Variants of a minibinder against an HTH asnC-type domain-containing protein

The target is an HTH asnC-type domain-containing protein from Pseudomonadota.

Target sequence: MNIALDAKDRRILEHLQADARLTLAEVGRRVHLSQPAVAERVRRMEAAGVITGYHATVDPSSLGYGIAAFIRIARGAHDTPVETVAAALPQVVECHSITGDDCSMVKVVAGSVGELEKVIAEFTRCGVTSTSLILSSSVQRKVLRGA

Starting minibinder: GEREREREREREAGRGNRRMLELGVQLQDELKALKRKGDDPKIRKKIKKLKKQIREQAEENKKHPDPNAFSTVTIEVDGKAYEAKANFSGPPDQ

The two are predicted to dock like this:
Amino acid sequence: MNIALDAKDRRILEHLQADARLTLAEVGRRVHLSQPAVAERVRRMEAAGVITGYHATVDPSSLGYGIAAFIRIARGAHDTPVETVAAALPQVVECHSITGDDCSMVKVVAGSVGELEKVIAEFTRCGVTSTSLILSSSVQRKVLRGA
Amino acid sequence: GEREREREREREAGRGNRRMLELGVQLQDELKALKRKGDDPKIRKKIKKLKKQIREQAEENKKHPDPNAFSTVTIEVDGKAYEAKANFSGPPDQ
Repeated sequence: MNIALDAKDRRILEHLQADARLTLAEVGRRVHLSQPAVAERVRRMEAAGVITGYHATVDPSSLGYGIAAFIRIARGAHDTPVETVAAALPQVVECHSITGDDCSMVKVVAGSVGELEKVIAEFTRCGVTSTSLILSSSVQRKVLRGA
Repeated sequence: GEREREREREREAGRGNRRMLELGVQLQDELKALKRKGDDPKIRKKIKKLKKQIREQAEENKKHPDPNAFSTVTIEVDGKAYEAKANFSGPPDQ
């Protein structure tokens, strides 16, 4: 079901995207709504799938993963599904189907060149791979405002 | 013989691929350090040296192509992509 978002809903979303640990009372003070009014709007947006979840963001290097890369896999005559390999590997943090000749793009983290080589090797069972090291990430997660 | 020369070419291509990854990771580390510490001439010098080494390694890799390669590593340096091609499923260097 589609729900219409008013200006207050959009401002609530902006605050929660910036800091999901804000209390609903604190959000209410910022958007000039009572806590129960914010709670009802948030509940509606969760139920409608406008808010899809709440997650901590983690610095991968703090978990021993100092390397980040994208791997593009062009699946030709190979039978192994990229999705199956990606689901089995803890180093894979994103997996996407992309345009091209049956192509997938995965984002991976690794703690060493050797570990990265092993991850790449797993995807060669799926097809031809092209790996790009991520040298820096100037924008990762930005607050989304209404179009 | 011919078989031994082919195996040596495959090992050499694999070493070139691994070297490109190592240089790329080192470049990544120095770029992170530059952002964290700001404009530091020592870090800038290391970055310049790494960029040169990546360019040189890419030229060296062209001399030792692996005809069975279906894996590519790409590192962008100053807007130009440098590639290494090899399979990562083979044995490590001796």

All structures and binding outcomes here are computational predictions, not laboratory measurements.

We begin with Thr72Tyr, which ranks about level with the starting design. Thr72 lies in the binder's first strand, making backbone hydrogen bonds to the target's Thr129 and Thr131. Tyrosine keeps these and rests against target Val128, with no evident benefit.

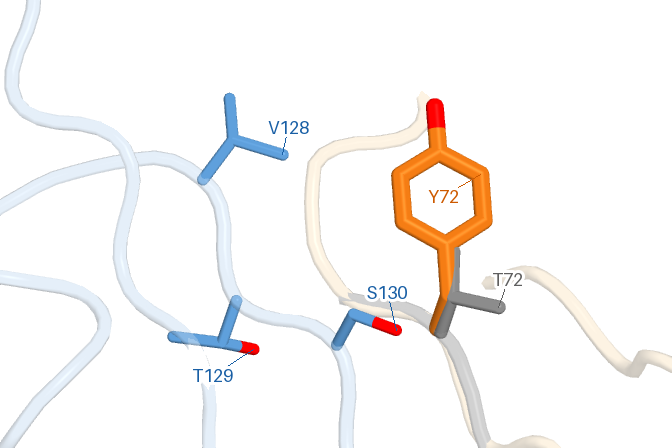
Thr72Tyr near target Val128, Thr129 and Ser130, with the old side chain in gray, the new one in orange and target residues in blue. Throughout, dashed lines are the polar contacts of just the one model drawn; a bond that most other predictions lack is treated as absent in the text.

At the same position, Thr72Arg also leaves predicted binding essentially unchanged. The backbone bonds persist, arginine lies against target Ser130, and binder Thr74 gains a hydrogen bond to target Ser132. Three very different side chains fare alike, suggesting that position 72 works mainly through its backbone. Threonine stays.

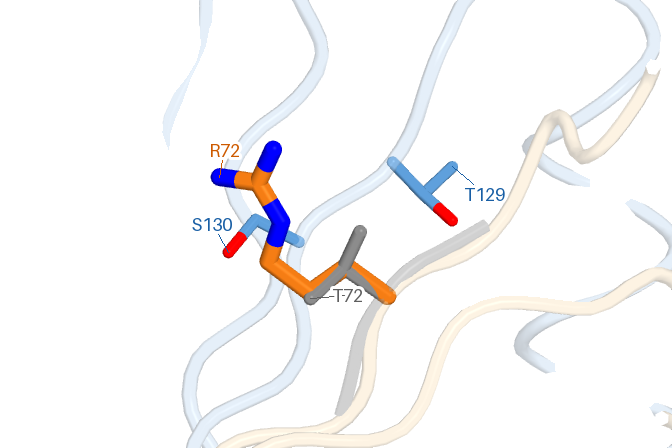
Thr72Arg beside target Thr129 and Ser130.

Lys32Leu, in the binder's first helix, scores about the same as the start. Lysine donates a hydrogen bond to the backbone of target Gly66, while leucine finds no lasting contact. That bond appears dispensable, but the mutation is not kept.

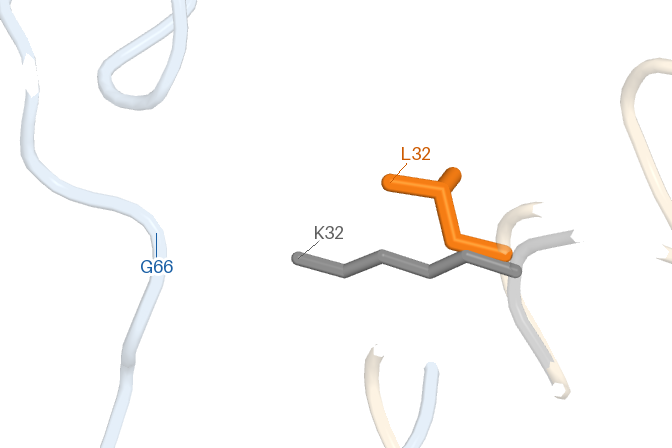
Lys32Leu near target Gly66.

Phe70Asn is predicted to improve binding. Both residues, in the binder's first strand, touch target Thr124 and pair with the backbone of target Thr129. The difference appears elsewhere, as the binder's loop residue Phe88 now reaches target Ala121. Perhaps a smaller, polar side chain suits the partly polar threonine and lets the loop settle. This variant becomes the best design so far.

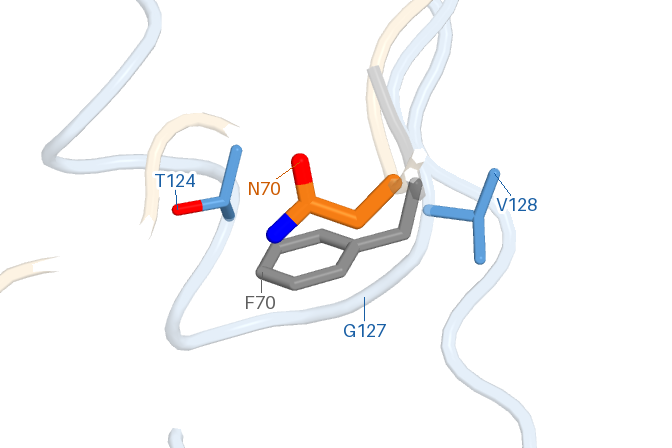
Phe70Asn with target Thr124, Gly127 and Val128.

Built on that design, Asn70Ala/Ser71Lys ranks far lower. Beforehand, Asn70 touches target Thr124, and both binder residues hydrogen-bond to target Thr129. Afterward, the binder cannot be placed reliably, so we have no new contacts to read. Losing the serine hydroxyl, adding a long charged side chain or trimming the asparagine could each contribute. Both mutations are dropped.

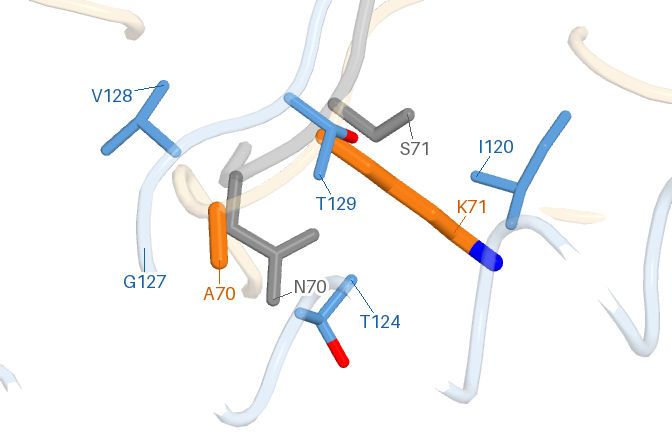
Asn70Ala/Ser71Lys with target Ile120, Thr124, Gly127, Val128 and Thr129.

Arg18Met/Phe88Tyr is computed to be roughly neutral. In the binder's helix, Met18 gives up arginine's salt bridge to target Glu117, though it still touches that residue and adds target Val113. In the loop, Tyr88 keeps phenylalanine's packing against the target helix and forms a hydrogen bond to Glu117. Meanwhile, binder Leu21 loses touch with Glu117, and binder Lys32 with target Gly66. Gains and losses may cancel, and neither mutation is retained.

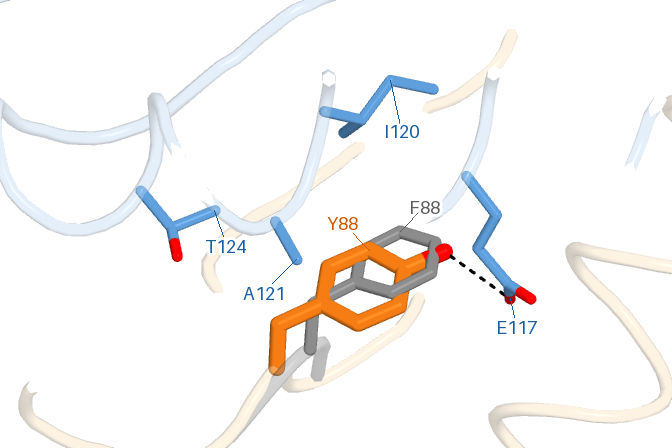
Phe88Tyr among target Glu117, Ile120, Ala121 and Thr124.

Lys32Leu/Asn70His underperforms the best design so far in silico. Leucine again gives up the bond to target Gly66, while histidine keeps the strand pairing but loses contact with target Thr124. Since Lys32Leu alone makes little difference in the starting design, suspicion falls on histidine, whose ring may fit less well than a compact amide. The pair is set aside.

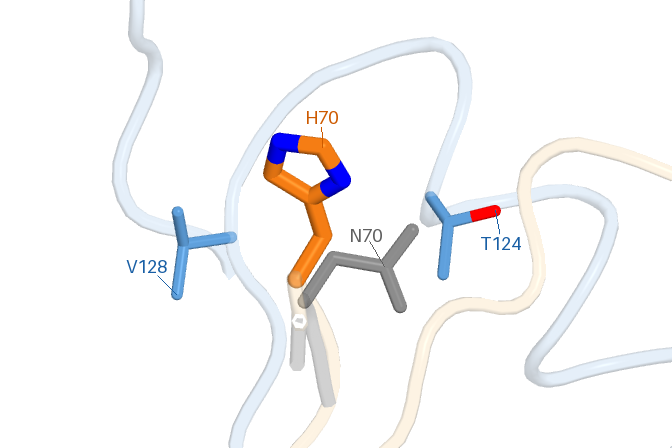
Asn70His beside target Thr124 and Val128.

Next comes Glu22Asp, which is predicted to impair binding. Glu22, in the binder's helix, leans on target Val113, whereas aspartate only grazes it, and binder Arg18 now contacts that valine. The charge is the same but the side chain is one methylene shorter, so reach probably matters. Aspartate's lower preference for helices may also contribute. We keep glutamate.

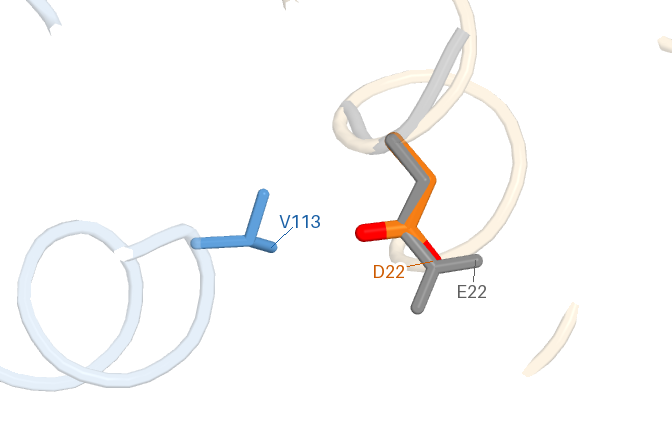
Glu22Asp next to target Val113.

With Asn70Glu/Ala86Ser, the ranking hardly moves. Glu70 maintains the backbone bond to target Thr129 and trades target Thr124 for contact with target Val128 and a hydrogen bond to target His78. These new partners may make up for the old one. Position 86, in the binder's second strand, has no persistent target contact as either residue. Neither change goes forward.

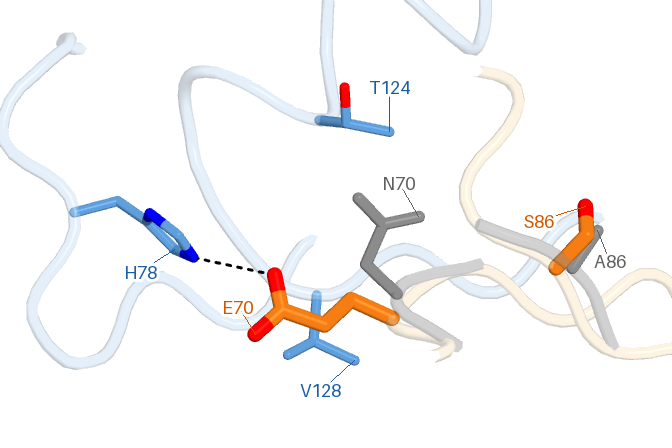
Asn70Glu/Ala86Ser with target His78, Thr124 and Val128.

Leu21Met/Thr74Leu scores on a par with the best design so far. In the binder's helix, Leu21 meets target Val113, Glu117 and Leu133, and methionine exchanges Leu133 for Leu116, one hydrophobic partner for another. Binder position 74 keeps its backbone bond to target Thr131, while binder Lys32 loses its bond to target Gly66. This looks like an even trade, and the pair is not adopted.

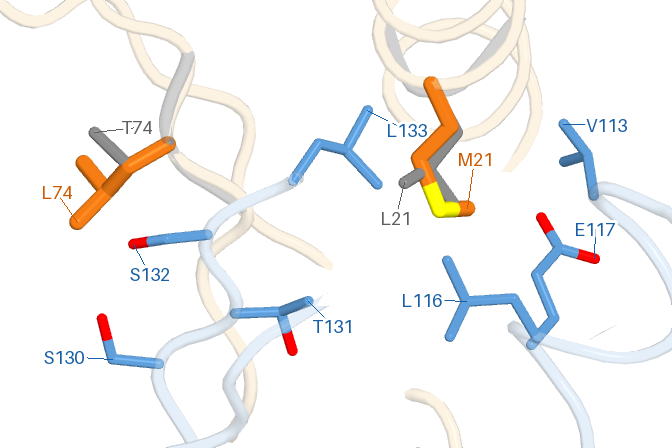
Leu21Met/Thr74Leu with target Val113, Leu116, Glu117 and Ser130 through Leu133.

Gln28Ala is computed to be favorable. Glutamine, in the binder's helix, hydrogen-bonds to the backbone of target Ile134 and touches target Leu135. Alanine retains only the leucine contact, so the contacts alone do not explain the gain. Plausibly, a small, helix-favoring side chain suits this hydrophobic neighbor better than an amide that must shed water. Ala28 joins Asn70 in the best design so far.

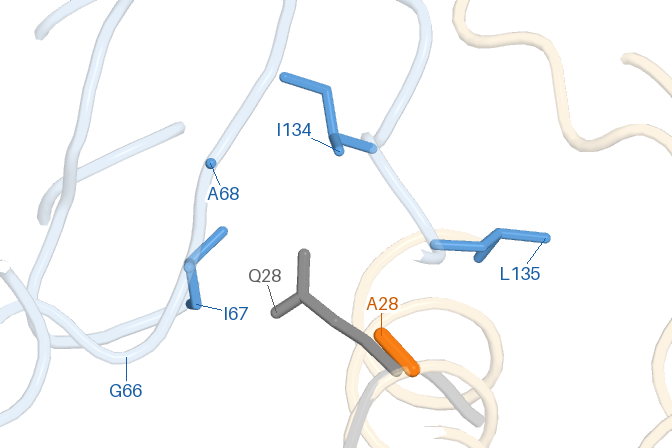
Gln28Ala among target Gly66, Ile67, Ala68, Ile134 and Leu135.

Gly14Gln/Leu31Val scores above that new design. Both sites are in the binder's first helix. Gly14 has no regular partner, and glutamine just brushes target Glu117. Leu31 rests on target Leu135, whereas the shorter valine only skims Leu135 and Ser136, and binder Lys35 now settles against that serine. Replacing glycine may steady the helix, or valine may make room for the lysine, but we cannot separate the effects. Both mutations carry forward.

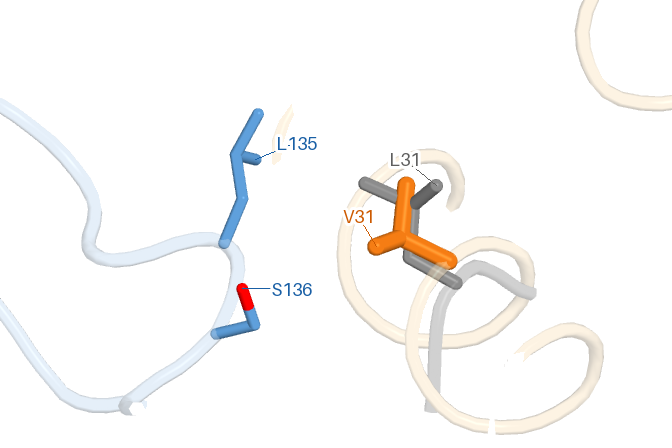
Leu31Val beside target Leu135 and Ser136.

On this background, Gln14Arg/Phe88Met ranks higher. Arg14, like glutamine, makes only glancing contact with target Glu117, although its positive charge could attract that carboxylate from a distance. In the binder's loop, Phe88 by now rests only on target Ala121, while methionine lies against target Glu117 and Ile120. A flexible nonpolar chain may follow this helical surface better than a rigid ring. Either mutation could be responsible, and both enter the best design so far.

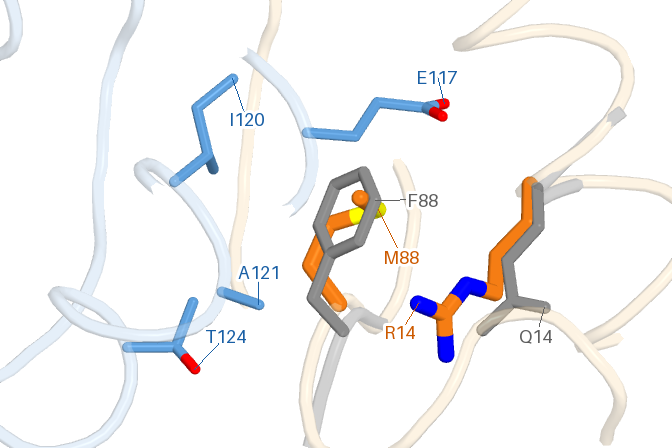
Gln14Arg/Phe88Met with target Glu117, Ile120, Ala121 and Thr124.

Thr74Ile makes no appreciable difference to predicted binding. The backbone bond from the binder's strand to target Thr131 remains, and binder Val31 gains firmer contact with target Leu135. As with leucine earlier, a more hydrophobic side chain finds no partner of its own here, and threonine remains.

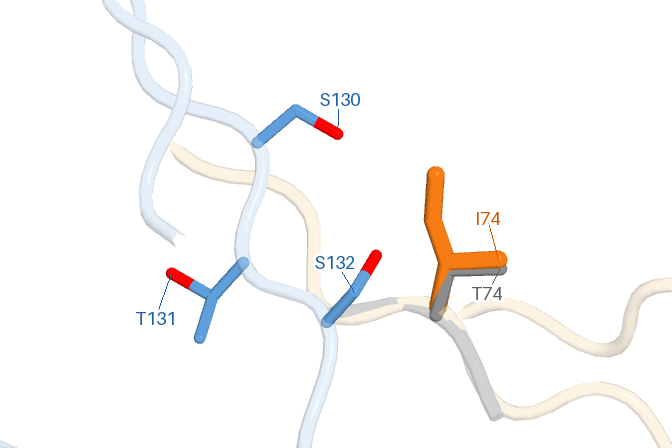
Thr74Ile alongside target Ser130, Thr131 and Ser132.

Arg18Met, now on its own, ranks about equal to the best design so far. Methionine touches target Val113 and Glu117 but cannot form arginine's salt bridge, and binder Leu21 again loses its Glu117 contact. Binder Arg14 takes over the salt bridge, which may cushion the loss. Arg18 is retained.

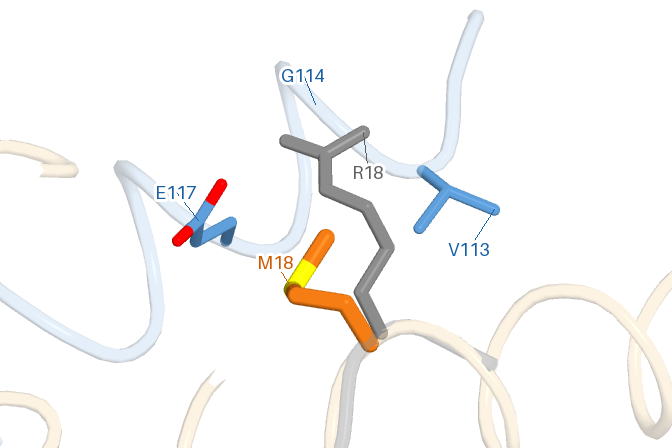
Arg18Met near target Val113, Gly114 and Glu117.

The best design overall therefore carries Gly14Arg/Gln28Ala/Leu31Val/Phe70Asn/Phe88Met. It ranks far above the start, and its interface is predicted with confidence.

Final sequence: GEREREREREREARRGNRRMLELGVQLADEVKALKRKGDDPKIRKKIKKLKKQIREQAEENKKHPDPNANSTVTIEVDGKAYEAKANMSGPPDQ

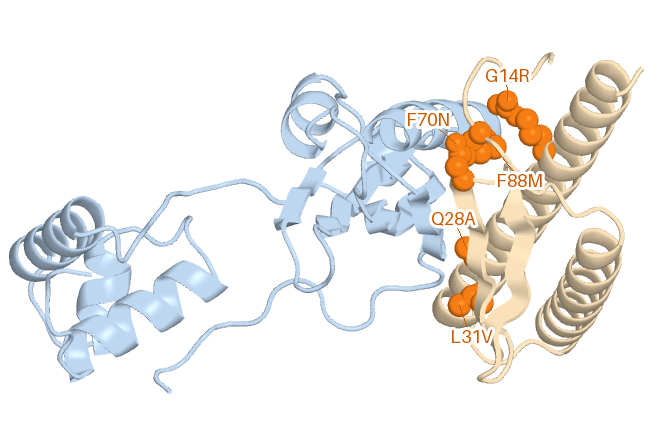
The final complex, with the target in pale blue, the binder in pale orange and side chains that differ from the start as orange spheres.

So what does this target want from a binder? The predictions favor a strand that pairs with target Thr129 and Thr131 through the backbone of binder positions 70, 72 and 74. Larger side chains at 72 and 74 bring no evident gain. Position 70 appears to prefer a polar side chain without a ring, such as asparagine, next to a Ser71 that hydrogen-bonds to target Thr129.

Along the binder's helix, the favored design sets hydrophobic Leu21 and Val25 against target Val113 and Leu133, with Glu22 long enough to reach Val113. A small Ala28 joins Leu27 on target Leu135, and Lys35 bonds to target Ser136. Arg18 pairs with target Glu117, though methionine is tolerated. In the binder's loop, nonpolar Met88 covers target Ile120 and Ser89 bonds to target Thr124. Met88, Arg14 and Val31 are supported only as parts of paired changes.

The predictions argue against shortening Glu22 to aspartate, restoring glutamine at 28, placing an aromatic ring at 70 and, above all, combining alanine at 70 with lysine at 71.